Researcher: The site's most distinctive residue is a loop tyrosine, set between an aspartate and a phenylalanine. The target is the SH3 domain of Metastasis-associated in colon cancer protein 1 from Pongo abelii, and the binder is an antibody Fv.

Target: NFTNYGVTLKAVLRQSKIDYFLEYFKGDTIALLGEGKVKVIGQSKVKEWYVGVLRGKIGLVHCKNVKVISK

Starting design: VH: EVKLQESGPGLVAPSQSLSITCTVSGFSLKDYLVNWVRQPPGKGLEWLGMISGDGSTAYNSALKSRLSISKDNSKSQVFLKMNSLQTDDTARYYCARSGPTSILGGMDYWGQGTSVTVSS VL: DIELTQSPASLAVSLGQRATISCRASKSAKYLGLNLMFWYQQKPGQPPKLLIYLASWRASGVPDRFWGSGSGTDFTLNIHPVEEEDAATYYCQHTDDNSVTFGAGTKLEIK

The predicted pose of the binder on its target:
């Protein structure tokens, strides 16, 4: 069900009510869902996100924070 | 705690306009989409439209000419306006939150809905 | 633009048995390799409750006896074993960046 994995390059630990962002430590392995990068609806900024699964939670991970390990 | 609550007029005469307010708490309107969905008594769910974090809107194509969705981020309120109501617009009107991308497009929190009856 | 056809419109299932609910899309529900299909449960007098993301991922707090499957145009929601509290109407839902569509609903009764 997962085609790619991303190894995180830094920690992101959020203390906000935004529950669609993944939280991770450096070196976590995130299973990436789908075949590409998504953008947040209604934003014009050039931030790129993967949709991933980490510890049972689906959420967004900033593309620059992961190194993709293909296939 | 994430909450959404609709407030509307209850009874509307035919040909008049409907205005409903959705008041949210526990999240910022800049971070999530809010959808409007209605349900006639004993019938299914019908999506009306949505407003995104940056204020962009999309509408059900069959109803687009009668609908307007707006929001006030500072008051945590989303507004639905629907013109030219007829009796078949009688329904329970809901607001519901969804994520900021279609992949996270499930509506995870809903208000209780507000009943609107269109009758002379 | 996409149309969703749910079947059956209603069904009655004995406690402990399996309920299977179908949702058929008029065109593929895939986007970037993911099926943008969601399932909801609605009990009388309550708003809908999200059960399933992305065709097959259970939402938080949803028991394992609910599971979704399917791809492209054909999707199912399964409930096994059926319990008394599962009497409800179930809706499938698709979304893209510009629109949301619900199926007409399937009413599940416990006999």
């Amino acid at each position: 069900n997962f085609t790619n994995y991303g190894v995180t390059l830094k920690a992101v630990l959020r203390q906000s009510k935004i529950d669609y962002f993944l939280e991770y430590f450096k070196g976590d392995t995130i299973a990436l869902l789908g075949e590409g990068k998504v953008k947040v609806i209604g934003q014009s900024k050039v931030k790129e996100w993967y949709v991933g699964v980490l510890r049972g939670k689906i959420g967004l991970v900033h593309c620059k924070n992961v190194k993709v390990i293909s296939k | 705690e994430v909450k959404l609550q609709e407030s509307g007029p209850g009874l509307v005469a035919p040909s008049q306009s409907l205005s409903i307010t959705c008041t949210v708490s526990g999240f910022s309107l800049k971070d999530y989409l809010v959808n409007w969905v209605r349900q006639p008594p004993g019938k299914g769910l019908e999506w009306l439209g949505m407003i995104s974090g940056d204020g962009s809107t999309a509408y059900n194509s069959a109803l687009k000419s009668r609908l307007s969705i707006s929001k006030d981020n500072s008051k945590s309120q989303v507004f639905l306006k629907m013109n030219s109501l007829q009796t078949d617009d009688t329904a329970r009107y809901y607001c519901a939150r969804s994520g900021p991308t279609s992949i996270l497009g499930g509506m995870d929190y809903w208000g209780q809905g507000t009943s609107v009856t269109v009758s002379s | 633009d996409i149309e969703l056809t749910q079947s059956p419109a209603s069904l009655a299932v004995s406690l402990g048995q399996r309920a299977t609910i179908s949702c058929r899309a008029s065109k593929s529900a895939k986007y970037l390799g993911l099926n943008l299909m969601f399932w909801y449960q609605q009990k009388p007098g309550q708003p809908p409750k999200l059960l399933i993301y992305l065709a097959s991922w259970r939402a938080s707090g949803v028991p394992d006896r609910f599971w979704g499957s399917g791809s492209g145009t054909d999707f199912t929601l399964n409930i096994h074993p059926v319990e008394e509290e599962d009497a409800a109407t179930y809706y499938c839902q698709h979304t893209d960046d510009n629109s949301v569509t619900f199926g007409a609903g399937t009413k599940l009764e416990i006999k």

Modeller: Structures and binding changes here are all computed, with nothing measured in a lab. Numbering is sequential along each chain, and residues without a heavy-chain or light-chain label are the target's. Each candidate faces the incumbent, the best design so far.

Researcher: What about heavy-chain D to R at position 54 and S to G at 56, with light-chain D to G at 97?

Modeller: Heavy-chain D54 in CDR-H2 rests on G42, and the others graze G42 and I41, respectively. Predicted affinity is lower. No reliable pose emerges, leaving the cause unclear.

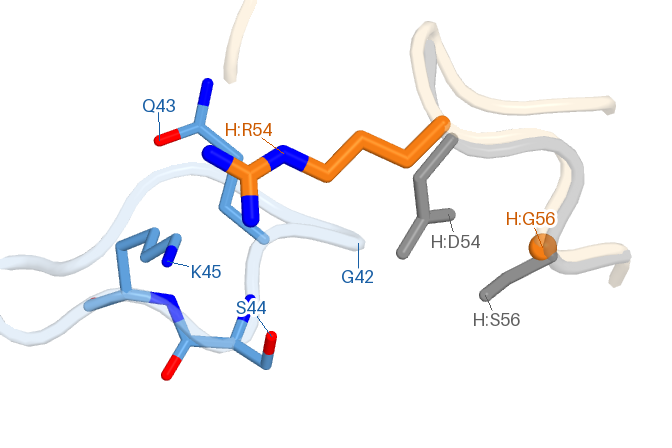
Heavy-chain R54 and G56 overlaid on the incumbent's pose near G42, with old side chains gray, new ones orange and target residues blue. These views use one predicted model apiece and draw its polar contacts as dashes; the description keeps to bonds found in a majority of the models.

Researcher: And heavy-chain D to G at position 54, with light-chain L to A at 32 and L to N at 54?

Modeller: Besides the G42 contact, this involves light-chain L32, bonded backbone to backbone with E35, and light-chain L54, which brushes I58. The candidate comes out behind in the prediction. Its placement is too uncertain to show why.

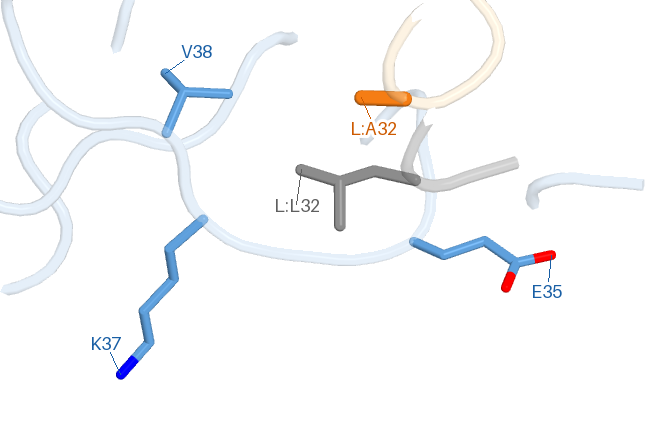
Light-chain L to A at position 32, near E35 and V38.

Researcher: Take heavy-chain L to S at position 29, with light-chain L to V at 34 and W to Y at 57.

Modeller: Heavy-chain L29 has no lasting contact. Light-chain L34 touches L33 and G34, while light-chain W57 covers F2, L33, V53 and I58. Predicted binding is essentially unchanged, so the incumbent stays. The valine keeps L33 and the tyrosine keeps V53 and I58, suggesting a smaller ring suffices there.

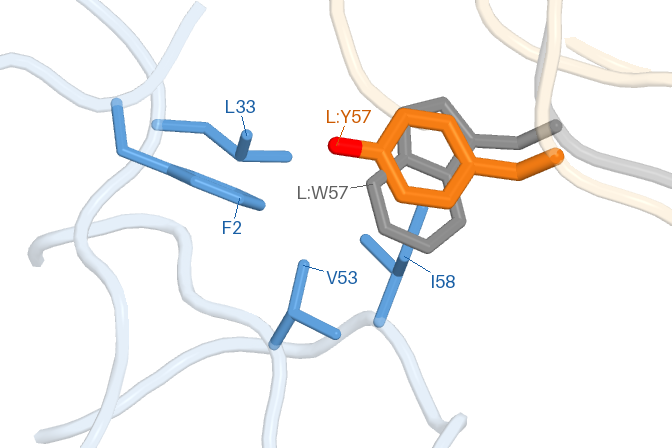
Light-chain W to Y at position 57, beside V53 and I58.

Researcher: In CDR-H3, how about heavy-chain R to M at position 97, P to E at 100 and T to Q at 101?

Modeller: The arginine forms a salt bridge with D19, the proline packs against Y20 and V40 and bonds to I41's backbone, and the threonine skims nearby residues. This is predicted to weaken binding greatly, with no dependable pose. Losing the salt bridge while putting charge on a greasy surface may be responsible.

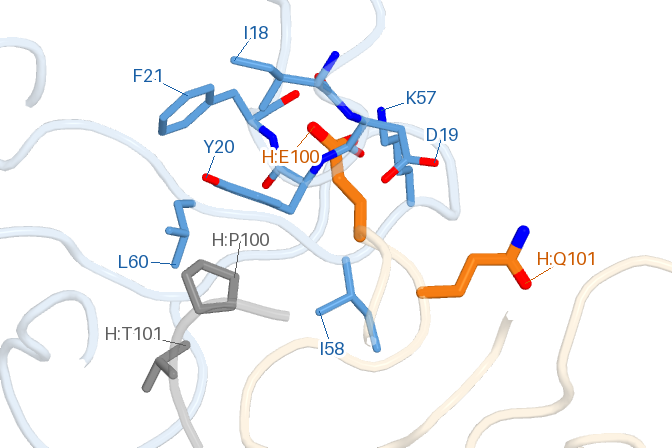
Heavy-chain E100 and Q101 overlaid on the incumbent's pose near Y20 and L60.

Researcher: What of heavy-chain G to D at position 26, Y to F at 32 and P to I at 100?

Modeller: The glycine grazes K17, the tyrosine touches Y20 and bonds to D19's backbone, and the proline sits as before. The prediction is about level, and nothing carries forward. The phenylalanine trades that bond for I18 packing, while the isoleucine meets V40 and L60 and retains the I41 bond. These exchanges may cancel.

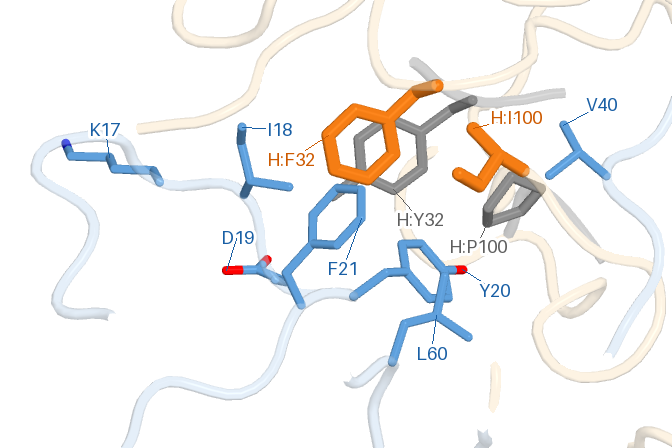
Heavy-chain F32 and I100 near I18, Y20 and V40.

Researcher: Consider heavy-chain Y to W at position 32 and S to I at 52, with light-chain L to P at 32.

Modeller: The tyrosine holds D19 and Y20, the serine touches I41, and the leucine bonds to E35. Predicted affinity falls. Despite added packing, the hydrogen bonds to D19 and E35 disappear, as does heavy-chain R97's salt bridge. Proline has no backbone NH, which could explain losing E35.

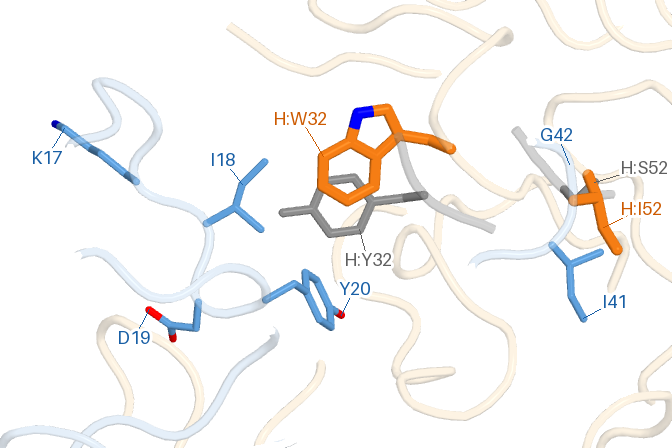
Heavy-chain W32 and I52 near Y20 and I41.

Researcher: And heavy-chain K to I at position 30 and L to F at 33, with light-chain L to E at 32?

Modeller: The lysine has no stable contact, heavy-chain L33 packs against I41, and light-chain L32 has its E35 bond. This candidate comes out ahead in the prediction and becomes the incumbent. The phenylalanine stays on I41, while the glutamate keeps the backbone bond and adds a salt bridge to K47. That pairing may help, though no replacement is isolated.

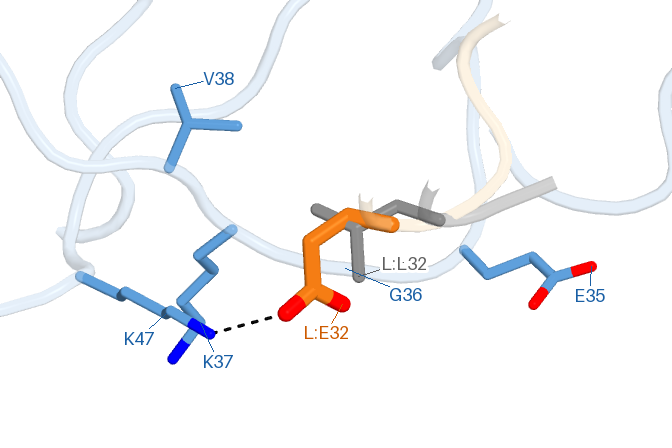
Light-chain L to E at position 32, near E35 and K47.

Researcher: What about heavy-chain D to F at position 31, with light-chain L to Y at 34 and V to S at 100?

Modeller: Of these, only light-chain L34 in CDR-L1 now holds the target, at L33, G34 and V51. Predicted affinity is much higher, and all three carry forward. The tyrosine keeps that packing, reaches G36, and hydrogen-bonds to the backbones of G36 and V51. Its hydroxyl plausibly anchors the ring, as the other replacements make no lasting contact. The K47 salt bridge vanishes, so it seems dispensable.

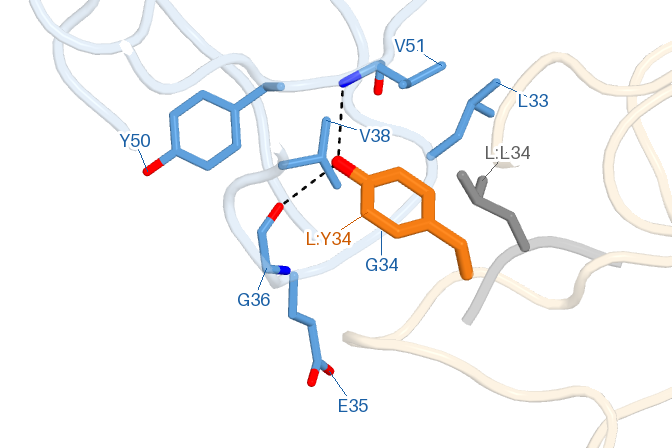
Light-chain L to Y at position 34, beside G36 and V51.

Researcher: Take heavy-chain S to I at position 52, P to F at 100 and L to G at 104.

Modeller: The serine now only brushes I41, the proline lies against Y20 and F21, and the leucine nestles among Y20, V51, I58 and L60. The candidate falls far behind in the prediction. No trustworthy pose remains, but glycine would presumably leave that hydrophobic patch unfilled.

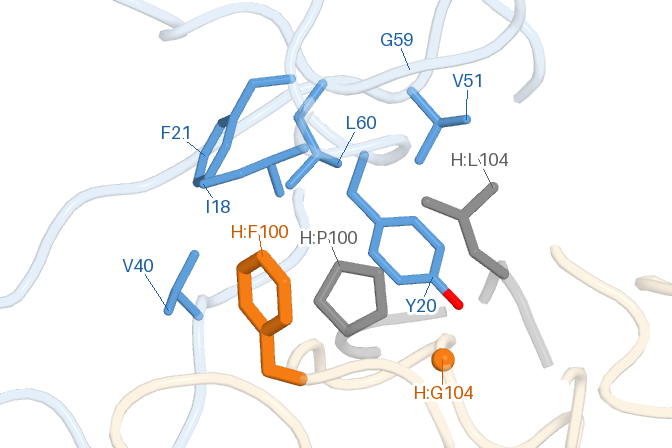
Heavy-chain F100 and G104 near Y20, F21 and L60.

Researcher: How about heavy-chain D to S at position 54, with light-chain Y to F at 34 and Y to W at 53?

Modeller: The aspartate now touches I41, and light-chain Y34 bonds to G36 and V51. Light-chain Y53, a framework residue, hydrogen-bonds to Y20 and packs against Y20 and I58. These replacements are predicted to weaken binding sharply. Both new rings still pack, but the tyrosines' hydrogen bonds are gone, suggesting that an aromatic ring alone is insufficient.

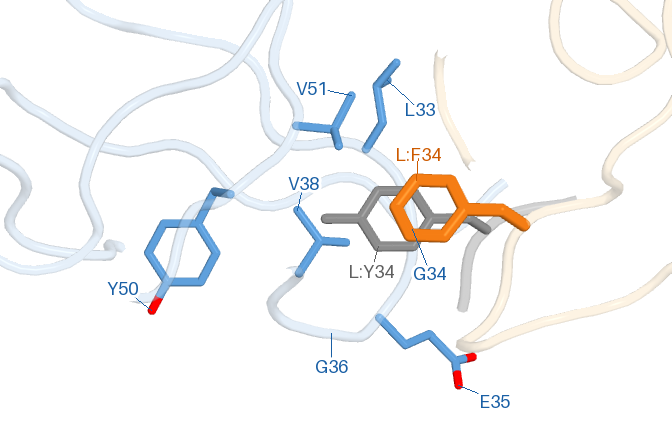
Light-chain Y to F at position 34, near G36 and V51.

Researcher: And heavy-chain S to P at position 52 and D to R at 54, with light-chain Y to N at 53?

Modeller: The heavy-chain pair borders I41, and the tyrosine spans Y20 and I58. Predicted affinity drops. The proline packs against I41 and the arginine against G42, but the asparagine merely skims I58. Although polar, it is probably too short to reach Y20.

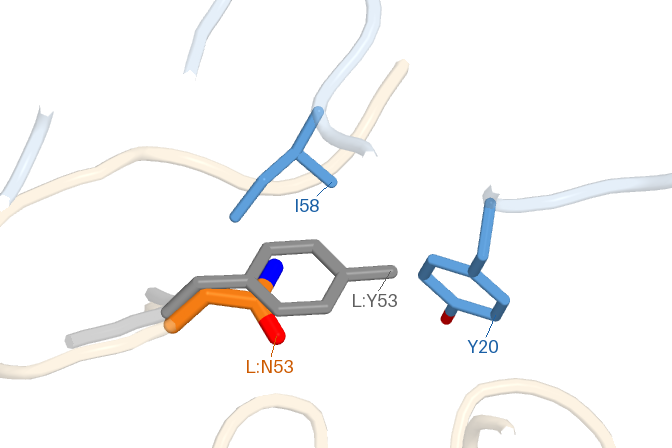
Light-chain Y to N at position 53, near Y20 and I58.

Researcher: What of light-chain E to H at position 32, Y to M at 34 and Y to F at 53?

Modeller: The glutamate's backbone bonds to E35 and G36, and the tyrosines bond to G36, V51 and Y20. The prediction puts this candidate behind. Histidine retains only E35, while methionine and phenylalanine pack without hydrogen bonding. Heavy-chain I103 and L104 also lose V51, so the hydroxyls may help seat their neighbours.

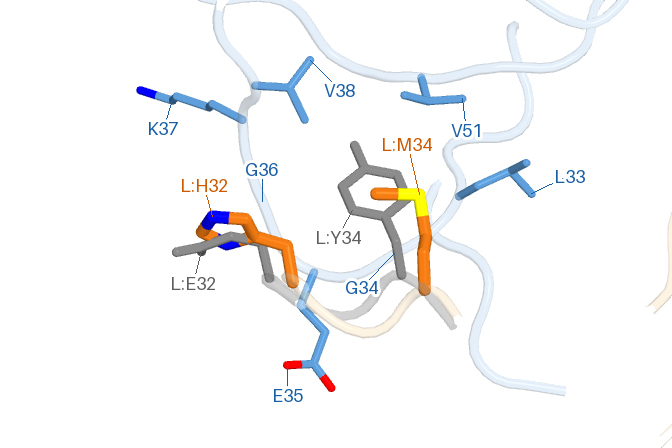
Light-chain M34 and H32 near E35, G36 and V51.

Researcher: Consider heavy-chain G to K at position 99, with light-chain Y to H at 31 and L to F at 54.

Modeller: The glycine grazes Y20, the tyrosine grazes V38, and the leucine rests on L33. Binding is predicted to weaken. The lysine packs against Y20 and the phenylalanine adds I58, but the histidine leaves V38, and packing around D19 loosens. Extra bulk may shift the fit, though the contacts don't settle it.

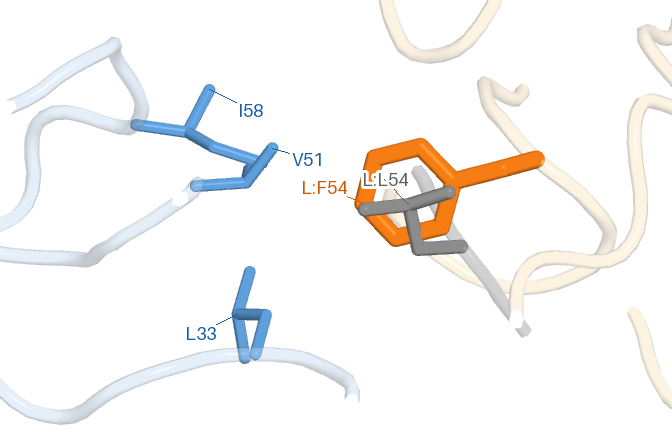
Light-chain L to F at position 54, near L33 and I58.

Researcher: And heavy-chain S to T at position 52, with light-chain Y to L at 34 and W to F at 57?

Modeller: The serine brushes I41, the tyrosine bonds to G36 and V51, and the tryptophan covers F2, V53, G56 and I58. Predicted affinity is far lower. The phenylalanine keeps V53 and I58, but the leucine reaches only L33 and G34. Since a smaller ring was tolerated at light-chain 57 earlier, losing the tyrosine is the likelier cause.

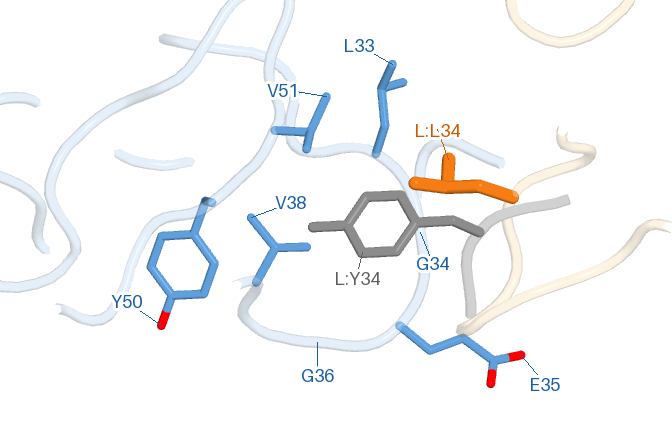
Light-chain Y to L at position 34, near L33, G34 and V51.

Researcher: What about heavy-chain L to I at position 104 and D to K at 108, with light-chain Y to L at 53?

Modeller: All three touch Y20. The aspartate and tyrosine hydrogen-bond to it, and the leucine also meets V51, I58 and L60. The candidate comes out well behind in the prediction. The lysine gains a salt bridge with D19, but the bonds to Y20 go, and both other positions lose I58. The new charge pair apparently cannot compensate.

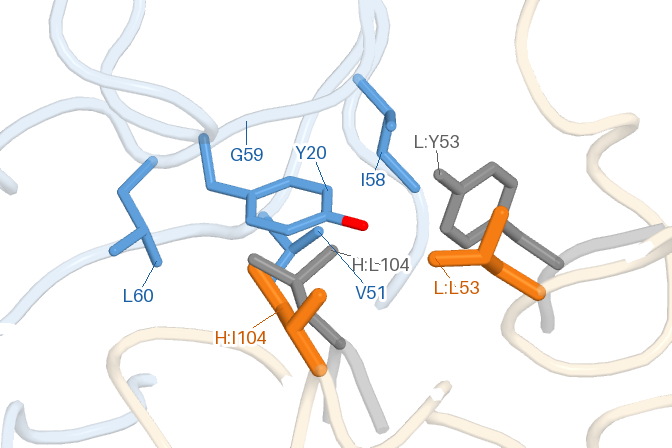
Heavy-chain I104 and light-chain L53 near Y20 and I58.

Researcher: Take heavy-chain I to V at position 103, with light-chain K to T at 30 and Y to W at 31.

Modeller: The isoleucine packs against V38 and V51, the lysine has no lasting contact, and the tyrosine just reaches V38. This is predicted to strengthen binding, giving a new incumbent. The valine preserves both contacts, and the tryptophan settles onto V38. Its broader ring may cover that hydrophobic side chain better, though the credit could be shared.

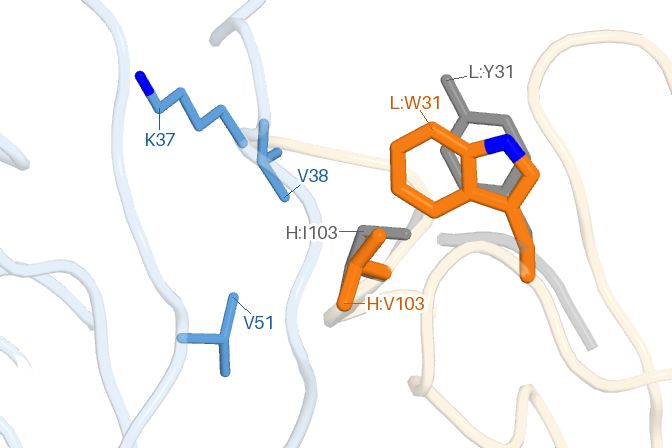
Heavy-chain V103 and light-chain W31 beside V38 and V51.

Researcher: How about heavy-chain P to L at position 100 and T to S at 101, with light-chain L to Y at 54?

Modeller: The proline touches Y20 and F21, the threonine skims V38, K39 and L60, and the leucine meets L33. Predicted affinity drops steeply. The new leucine exchanges F21 for V40 and I41, and the tyrosine spreads onto V51 and I58, while heavy-chain L104 loses I58. The tyrosine may be displacing a better contact.

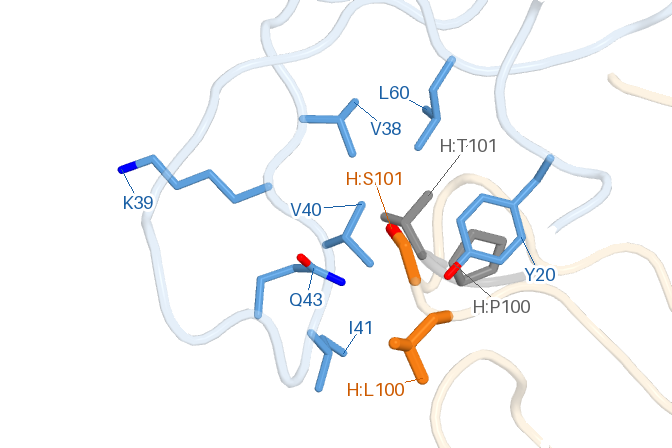
Heavy-chain L100 and S101 near Y20, V40 and I41.

Researcher: And heavy-chain S to T at position 52, L to T at 104 and D to H at 108?

Modeller: The serine rests on I41, the leucine fills its hydrophobic patch, and the aspartate bonds to Y20. The prediction is for much weaker binding. Heavy-chain T52 keeps I41, but heavy-chain T104 misses I58 and L60, and the histidine only grazes Y20. Poorer filling and the missing hydrogen bond probably both contribute.

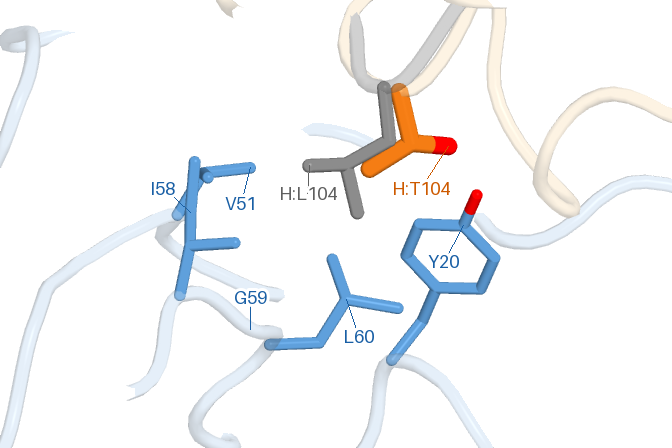
Heavy-chain L to T at position 104, near I58 and L60.

Researcher: Which design is best overall?

Modeller: The incumbent, with heavy-chain I30, F31, F33 and V103 and light-chain T30, W31, E32, Y34 and S100. Its modelled interface is confident, and its predicted affinity is far above the start's.

Final design: VH: EVKLQESGPGLVAPSQSLSITCTVSGFSLIFYFVNWVRQPPGKGLEWLGMISGDGSTAYNSALKSRLSISKDNSKSQVFLKMNSLQTDDTARYYCARSGPTSVLGGMDYWGQGTSVTVSS VL: DIELTQSPASLAVSLGQRATISCRASKSATWEGYNLMFWYQQKPGQPPKLLIYLASWRASGVPDRFWGSGSGTDFTLNIHPVEEEDAATYYCQHTDDNSSTFGAGTKLEIK

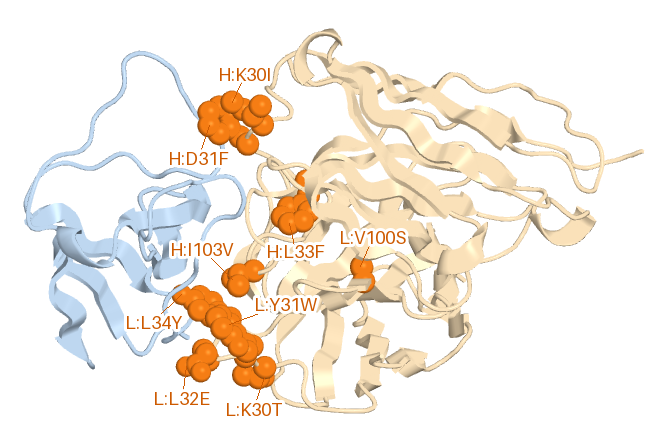
The final complex, with the target pale blue, the binder pale orange and side chains that differ from the start as orange spheres.

Researcher: What does this target want from a binder?

Modeller: The predictions favor tyrosine at light-chain 34, packing while bonding to the G36 and V51 backbones. Around Y20, they favor hydrogen bonds from light-chain Y53 and heavy-chain D108, with heavy-chain L104 filling the adjoining hydrophobic patch. Heavy-chain R97 supplies a positive charge for D19, and light-chain 32 a backbone bond to E35. Nonpolar surfaces suit the rest: heavy-chain F33 on I41, heavy-chain V103 and light-chain W31 on V38, and an aromatic at light-chain 57 over V53 and I58.

They disfavor removing either light-chain tyrosine's hydroxyl, shrinking or reshaping heavy-chain L104, and enlarging light-chain L54. Because replacements come in groups, each preference remains an inference.